The target is a single-stranded DNA-binding protein from Micrococcales.

Target sequence: MTNGVTITVVGWAATDPREVVGEGVPFTSFRVASTPRRYDARAGAWQDGRTEWFTVKAFRDTAVNVAGSVRKGDPVVVHGRLRTEEWDTESGPRTGLVVDAGAVGHDLSRGTAVFTRRTHATAEAPADTGAVTS

Starting nanobody, numbered sequentially along the chain: EVQLQASGGGLVQAGGSLRLSCAASGSISSGKAWAWYRQSPGKERELVAKSDEEYTGYADSVKGRFTISNDAAKNTVDLQMNSLKPEDTAVYYCNAYVDVYTEDGIDIAEVWGQGTQVTVSS

In silico complex, binder last:
């Protein structure tokens, strides 16, 4: 493993994932927002901290599964490698955070999800009745 | 800006072999995904082979005859073509994915190389 940063982001999908199209290597991307909460003792209340924005990228089977599962507004947990990018725009310099996702899931502290097991193309799931196992 | 350069095309007799190579001049997206496509006159461009660090896939018409391989350290992808047939005559193109930077953030796009002509004589 080379140098780098691995992170876990808890937040929500701010966009729908890109549709996976064509016959090349599947890929998708979507934006995730995360707004931490902090207690402000002077106000006696929890307050929102700064919202952080991430571009989440996924490839291969993960991309296909994400594009078919995650929608804008969904609460998500994303785990992967972090990259920081900087670039210039007409509005000035921008900094962006990119997560090359190894895993993406719904945040079940915020709701429920229906899981459908996926297998490799050569194997059929003999117990595929729609029930969630694992 | 990333540019792709494909090479290795040429004339070959049916049954022969040829190796195409594609090199990127800069950084490609962390997915390290590559593909080879081909286009014959009067037909749409079709996928021939695709690969990344974990997966390879082939069009049915080339399975068992063509082998894609990539070398992330050299930033290249090759296509070994064996048992060539006249039907394989086409311009072959490679592509890779790159990051795109906009006012709204970061996205991914495909970058295409110039084609290389493969001609298989009967």
């Amino acid at each position: 493993m080379t140098n780098g940063v691995t992170i876990t982001v808890v937040g929500w999908a701010a966009t729908d994932p890109r549709e996976v199209v064509g016959e090349g290597v599947p890929f998708t991307s979507f934006r995730v927002a995360s707004t931490p909460r902090r207690y402000d003792a002077r106000a006696g209340a929890w307050q929102d901290g700064r919202t952080e924005w991430f571009t989440v990228k996924a490839f291969r089977d993960t991309a296909v599964n994400v594009a078919g599962s995650v929608r804008k507004g969904d609460p998500v947990v994303v785990h992967g490698r972090l990259r920081t990018e900087e670039w210039d725009t007409e509005s000035g310099p921008r900094t962006g955070l990119v997560v090359d996702a190894g895993a993406v899931g719904h945040d079940l502290s915020r709701g429920t999800a229906v899981f459908t097991r996926r297998t490799h193309a050569t194997a059929e799931a003999p117990a595929d009745t729609g029930a969630v196992t694992s | 800006e990333v540019q792709l350069q494909a090479s290795g095309g040429g004339l070959v007799q049916a049954g022969g072999s040829l190796r195409l190579s594609c090199a990127a001049s800069g950084s490609i997206s962390s997915g390290k995904a590559w593909a080879w496509y081909r286009q014959s006159p009067g037909k749409e461009r079709e996928l021939v082979a695709k690969s990344d660090e974990e997966y390879t896939g082939y069009a049915d018409s080339v399975k068992g005859r063509f082998t894609i391989s990539n070398d992330a350290a050299k930033n290249t992808v090759d296509l070994q073509m064996n048992s060539l047939k006249p039907e394989d005559t086409a311009v072959y193109y490679c592509n890779a994915y790159v990051d795109v930077y906009t006012e709204d953030g970061i996205d991914i796009a495909e970058v295409w190389g110039q084609g290389t002509q493969v001609t298989v004589s009967s």

All the structures and binding outcomes here are computed predictions, not measurements.

## Mutant 1: three sites in CDR3

The binder substitutions p.Tyr101His, p.Glu103Val and p.Ile106Phe together rank far lower than the starting design, which remains the template (the best design so far). In the template, Tyr101 hydrogen-bonds to target Glu85 and rests on Trp87. Binder Glu103 hydrogen-bonds to the target's Thr89–Ser91 loop, and binder Ile106 lies against target Glu85, Trp87, Gly96 and Val98. The mutant cannot be placed reliably, and no single substitution can be blamed.

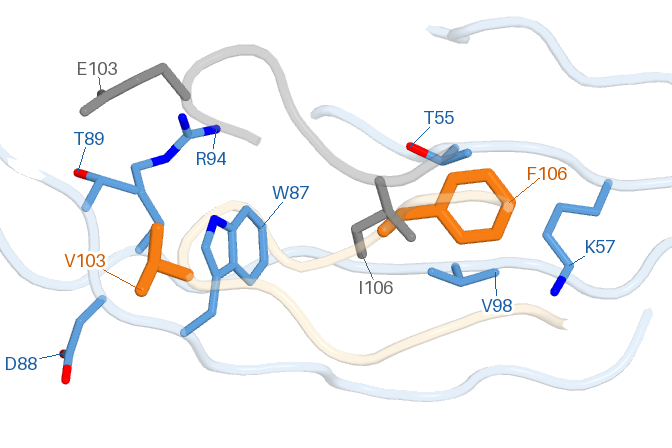
Substitutions p.Ile106Phe and p.Glu103Val are laid onto the template's pose, with old side chains gray, new ones orange and target residues, including Trp87, Thr89 and Val98, blue. Dashes in these pictures mark polar contacts in a single prediction; the text goes by what most predictions agree on, which may be fewer bonds.

## Mutant 2: position 108

In CDR3, p.Ile108Leu is predicted to be severely damaging and is dropped. Ile108 sits against Phe27, Lys57 and Phe59 on the target's strands, whereas the leucine version has no dependable binding mode. The two side chains are similarly hydrophobic, so branching may matter in this template, but the contacts do not explain so large an effect.

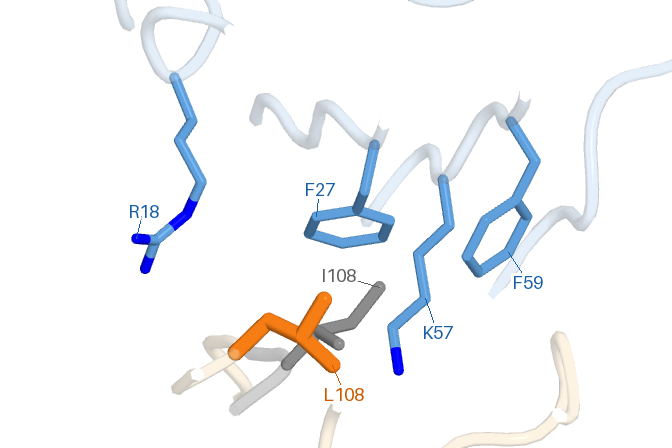
The p.Ile108Leu site is shown with target Arg18, Phe27, Lys57 and Phe59.

## Mutant 3: position 101

On its own, p.Tyr101His ranks lower, so tyrosine stays. The template's ring lies on target Glu85 and Trp87 and hydrogen-bonds to the glutamate; with histidine, the binder's placement is uncertain. Plausibly the shorter, more polar ring cannot do both jobs.

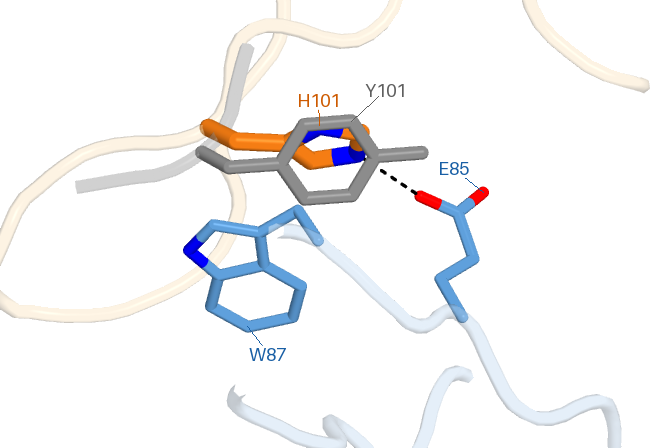
Target Glu85 and Trp87 are drawn beside p.Tyr101His.

## Mutant 4: position 32

The CDR1 substitution p.Lys32Asn is predicted to stabilize the complex and gives a new template. Neither side chain touches the target consistently. Nearby, binder Ser30 gains a hydrogen bond to target Lys57, while the contacts from binder Tyr97, Asp99 and Ile106 to target Val25, Arg83 and Gly96, respectively, are lost. The benefit looks indirect, perhaps from removing a positive charge near the target's basic Lys57 and Arg83.

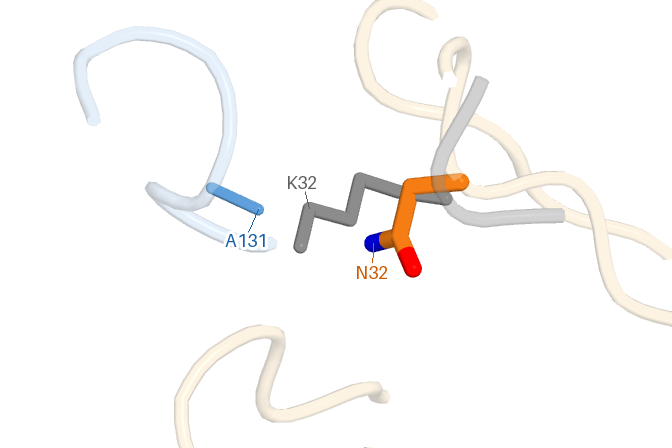
The p.Lys32Asn site is shown with target Ala131.

## Mutant 5: position 103

With p.Glu103Asn the design ranks far lower, and the template stands. Glu103 in CDR3 hydrogen-bonds to the side chains of target Thr89 and Ser91 and the backbone of Glu90 and Ser91, and here it also forms a salt bridge with Arg94. The mutant has no trustworthy pose. Being shorter and neutral, asparagine probably grips this loop less well than a carboxylate does.

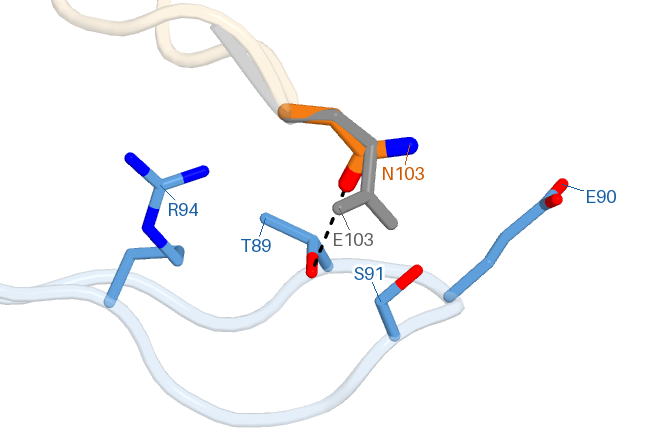
Target Thr89, Glu90, Ser91 and Arg94 appear with p.Glu103Asn.

## Mutant 6: position 97

Early in CDR3, p.Tyr97Val is predicted to be advantageous and is carried forward. Tyrosine touches target Phe27 and hydrogen-bonds to the Val25 backbone. Valine gives up that bond but meets both Phe27 and Phe59, suggesting that a compact nonpolar group suits this aromatic patch.

Elsewhere, binder Asp99 recovers its salt bridge to target Arg83, and binder Ile106 gains contact with target Gly96 and a backbone hydrogen bond to Thr55. Binder Ser29 and Ser30 lose hydrogen bonds.

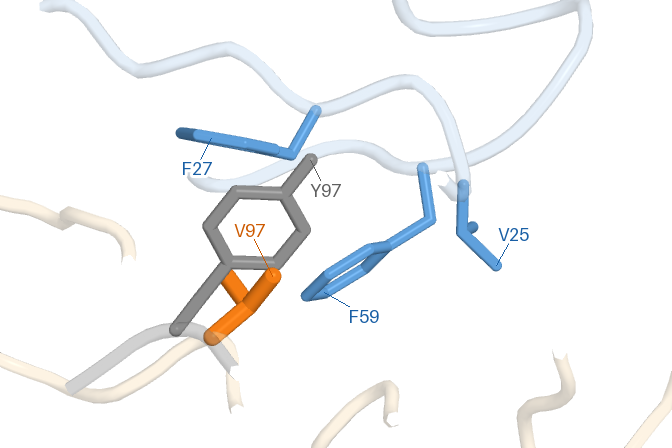
The view shows p.Tyr97Val with target Val25, Phe27 and Phe59.

## Mutant 7: position 54

Shortening a CDR2 acid with p.Glu54Asp is predicted to destabilize the complex, so it is not kept. Glutamate lies along target Arg60 and pairs with its charge, while aspartate pairs with Arg81 instead. Contacts with the target's Glu23–Val25 loop also rearrange. Preserving the charge is apparently not enough when the reach changes.

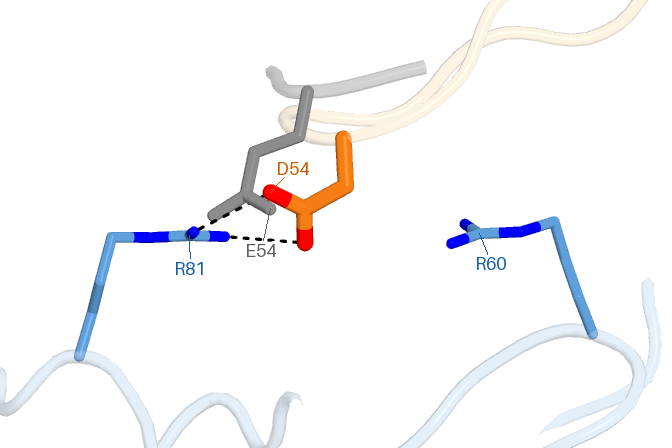
Target Arg60 and Arg81 are shown with p.Glu54Asp, the old binder laid onto the new pose.

## Mutant 8: positions 33, 102 and 108

Combining p.Ala33Pro in CDR1 with p.Thr102Ser and p.Ile108Leu in CDR3 ranks higher, and all three enter the template. Pro33 keeps alanine's contacts with target Val25 and Phe59, and Ser102 keeps the backbone hydrogen bond to target Trp87. Like isoleucine, Leu108 covers target Phe27, Ser29, Lys57 and Phe59, and its backbone adds a hydrogen bond to Arg18. Binder Asn32 now touches target Phe59, and binder Ser30 bonds to target Arg83, though some contacts around target Glu23 are lost.

The credit cannot be divided among the three. Still, p.Ile108Leu alone is predicted to be severely damaging in the starting design, so its effect seems to depend on the surrounding residues.

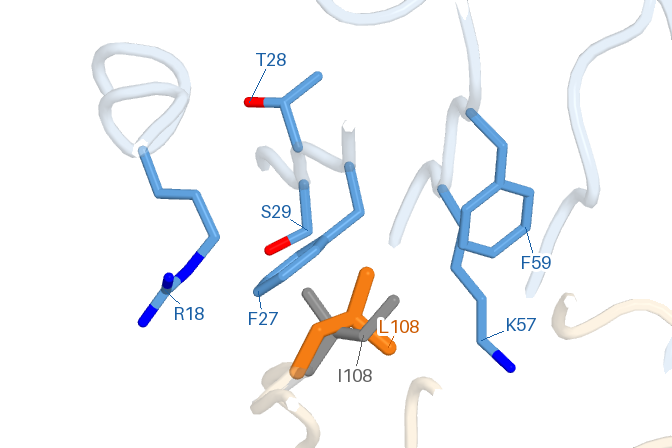
The p.Ile108Leu site is drawn with target Arg18, Phe27, Ser29, Lys57 and Phe59.

## Mutant 9: position 53

The CDR2 charge reversal p.Glu53Lys ranks lower and is set aside. Glu53 forms salt bridges with target Arg81 and Arg83, despite lying near Asp100. Lysine loses both and puts a positive charge beside Arg81, which likely explains the drop.

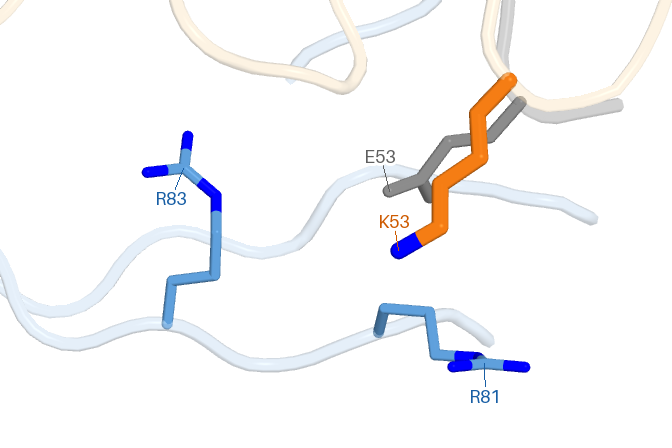
Target Arg81 and Arg83 are drawn with p.Glu53Lys.

## Mutant 10: positions 55, 103 and 108

Together, p.Tyr55Trp, p.Glu103Gln and p.Leu108His are predicted to destabilize the complex greatly, and none is kept. They enlarge the CDR2 ring resting on target Arg60, neutralize the acid at the target's Thr89–Ser91 loop, and put a polar ring where leucine meets target Phe27 and Phe59. Any of these could hurt, and no reliable pose is available to show new contacts.

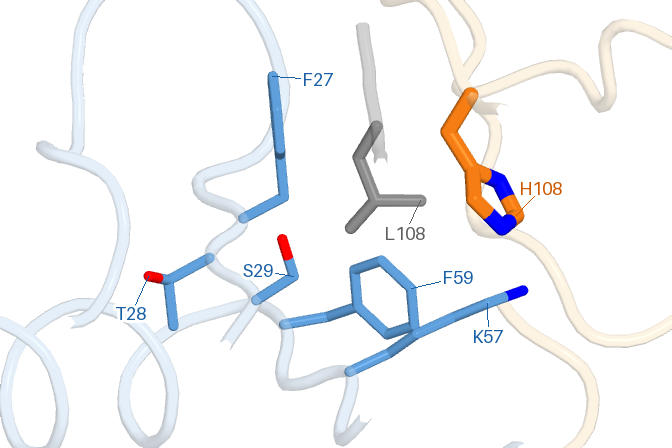
Laid onto the template's pose, p.Leu108His appears with target Phe27, Ser29, Lys57 and Phe59.

## Mutant 11: position 102

The substitution p.Ser102Tyr is predicted to be tolerated, ranking about level with the template, which keeps serine. Both residues hydrogen-bond to target Trp87 through their backbone, as the original threonine does. That probably explains why this CDR3 site accepts such different side chains.

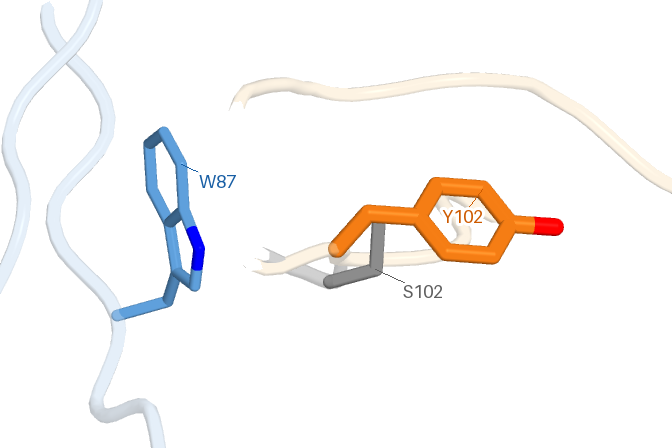
The p.Ser102Tyr site is shown beside target Trp87.

## Mutant 12: position 32

An acid in CDR1, p.Asn32Glu, ranks far lower, so asparagine stays. In the current template, Asn32 hydrogen-bonds to target Lys57 and leans on Phe59. Glutamate only grazes Phe59, the binder shifts, and its Ser30 loses the bond to target Arg83. You might expect a salt bridge to Lys57, but none appears. With asparagine ranking above both lysine and glutamate, the site seems to prefer a shorter, neutral side chain.

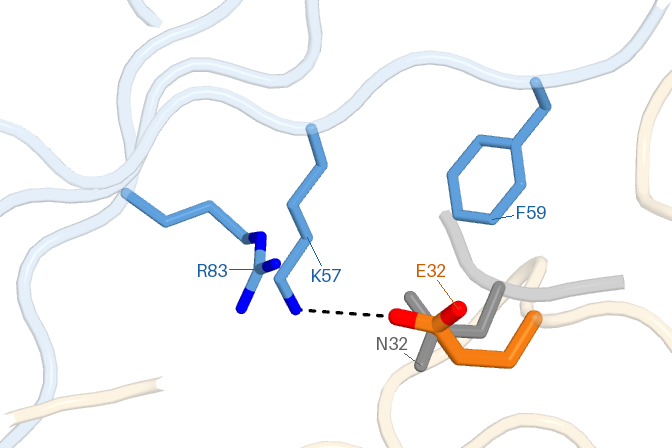
Target Lys57, Phe59 and Arg83 accompany p.Asn32Glu.

## Mutant 13: position 108

For p.Leu108Phe, the prediction is strong destabilization, and the template is unchanged. The ring retains leucine's contacts with target Phe27, Ser29 and Lys57, and the backbone bond to Arg18 survives, but Phe59 is exchanged for Thr55. Binder Asn32 also leaves target Phe59. Phenylalanine may simply be too bulky to sit as leucine does.

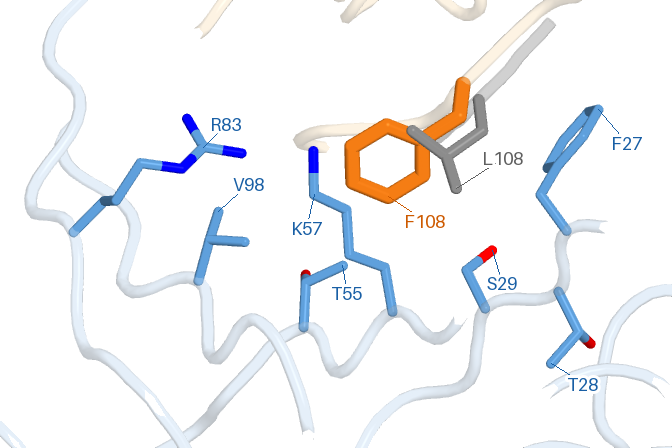
The view shows p.Leu108Phe with target Phe27, Ser29, Thr55 and Lys57.

## Mutant 14: positions 52, 55 and 103

The mutant carrying p.Asp52Phe, p.Tyr55Arg and p.Glu103Asp ranks lower and is discarded. In CDR2, Phe52 trades a salt bridge with target Arg60 for packing against Val25, Phe59 and Arg60. Binder Arg55 still touches that arginine, but now brings a like charge to it. Binder Asp103 holds the side chains of target Thr89 and Ser91 but loses the bonds to the loop's backbone. The pose also moves, so the cost cannot be assigned to one site.

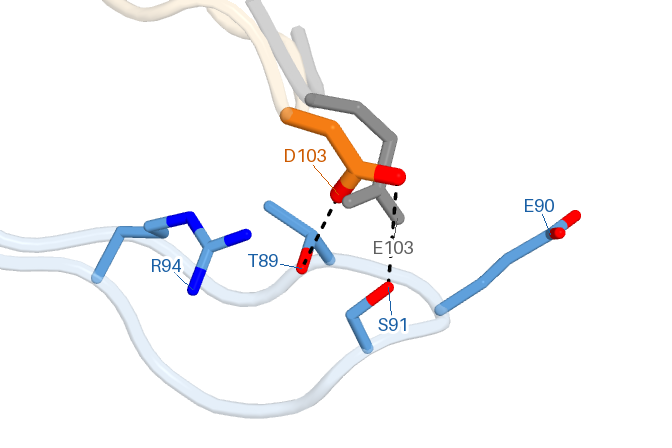
The p.Glu103Asp site is shown with target Thr89, Glu90, Ser91 and Arg94.

## Mutant 15: position 33

In CDR1, p.Pro33Trp is predicted to be highly damaging, so proline remains. Tryptophan keeps the contacts with target Val25 and Phe59 and adds Arg60, but binder Ser30 and Glu53 both lose their hold on target Arg83. Since alanine and proline each fit here, the large ring probably disturbs its neighbors more than its extra packing repays.

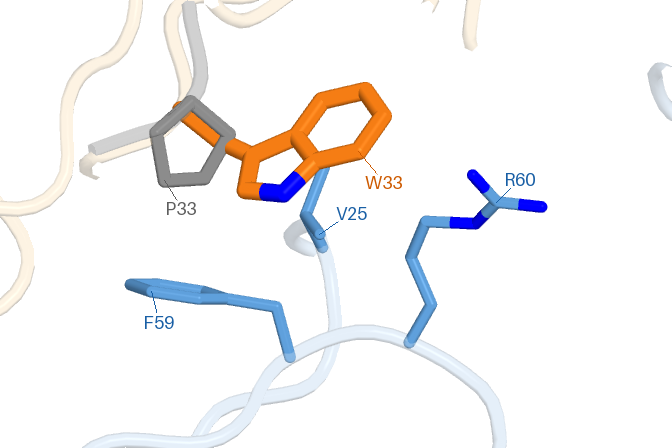
Target Val25, Phe59 and Arg60 are drawn with p.Pro33Trp.

## Mutant 16: position 108

With p.Leu108Lys, the design ranks far lower, and leucine is retained. Leucine nestles against target Phe27, Ser29, Lys57 and Phe59, while the lysine mutant cannot be positioned with confidence. A charged amine is presumably a poor match for two aromatic rings and another lysine.

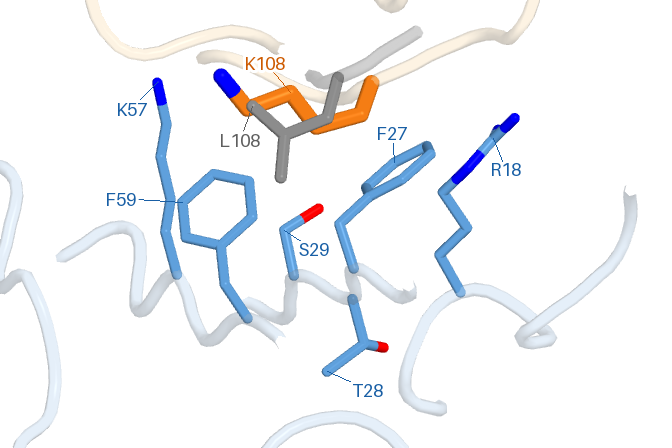
The p.Leu108Lys site appears with target Arg18, Phe27, Lys57 and Phe59.

## Mutant 17: positions 31, 103 and 105

The set p.Gly31Phe, p.Glu103Gly and p.Gly105Ser is predicted to destabilize the complex sharply and is not adopted. In CDR1, where glycine hardly reaches the target, Phe31 lies against target Arg81, Arg83 and Asp100. Binder position 105 only brushes target Trp87 either way. Gly103 loses the whole network with the target's Thr89–Ser91 loop, making just a backbone bond to Trp87. Mutant 5 makes that loss a reasonable suspect, though it is not isolated here.

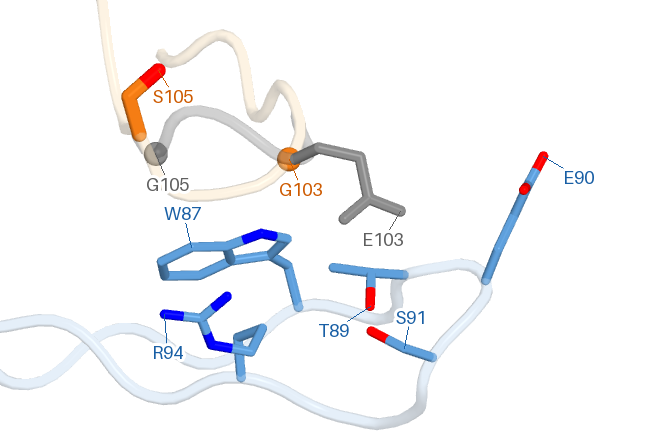
Both p.Glu103Gly and p.Gly105Ser are shown with target Trp87, Thr89, Glu90, Ser91 and Arg94.

## Mutant 18: positions 102, 106 and 107

Within CDR3, p.Ser102Lys, p.Ile106Val and p.Asp107Tyr together rank far lower, leaving the template in place. Lys102 preserves the backbone bond to target Trp87, and Val106 stays on that ring while swapping target Glu85 for Val98. Binder Asp107 forms a salt bridge with target Arg18 and a hydrogen bond to target Ser29, but tyrosine merely skims Arg18. That looks like the largest loss, although the other substitutions may contribute.

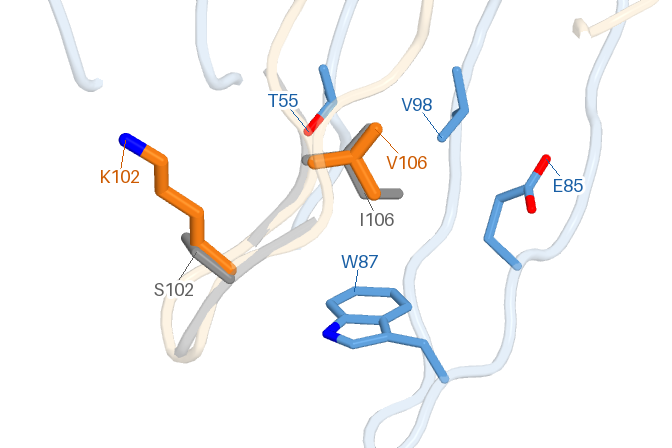
Target Thr55, Glu85, Trp87 and Val98 are drawn with p.Ile106Val and p.Ser102Lys.

## The resulting design and the target's preferences

The best design is mutant 8, which ranks far higher than the start and has a confidently predicted interface. It carries p.Lys32Asn, p.Ala33Pro, p.Tyr97Val, p.Thr102Ser and p.Ile108Leu.

Final sequence: EVQLQASGGGLVQAGGSLRLSCAASGSISSGNPWAWYRQSPGKERELVAKSDEEYTGYADSVKGRFTISNDAAKNTVDLQMNSLKPEDTAVYYCNAVVDVYSEDGIDLAEVWGQGTQVTVSS

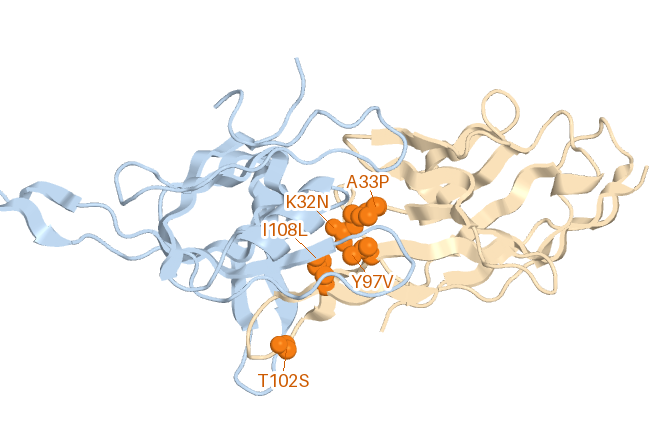
The whole final complex shows the target in pale blue and the binder in pale orange, with side chains that differ from the start as orange spheres.

The predictions favor small to medium nonpolar side chains over the target's Val25, Phe27 and Phe59 patch, supplied by binder Pro33, Val97 and Leu108, with neutral Asn32 alongside.

Around that patch they favor acids. Binder Asp52, Glu53, Glu54, Asp99 and Asp107 meet the target's basic Arg18, Lys57, Arg60, Arg81 and Arg83, though only positions 53 and 54 are tested singly. Further along the target, they favor binder Glu103 at the Thr89–Ser91 loop, and binder Tyr101 and Ile106 against Glu85 and Trp87. Binder position 102 works through its backbone and appears permissive.

The predictions argue against large aromatics at binder positions 33 and 108, either charge at 32, lysine at 53 or 108, histidine at 101, and shortening Glu54. Every mutant that replaces Glu103 also ranks lower, so that carboxylate is worth keeping.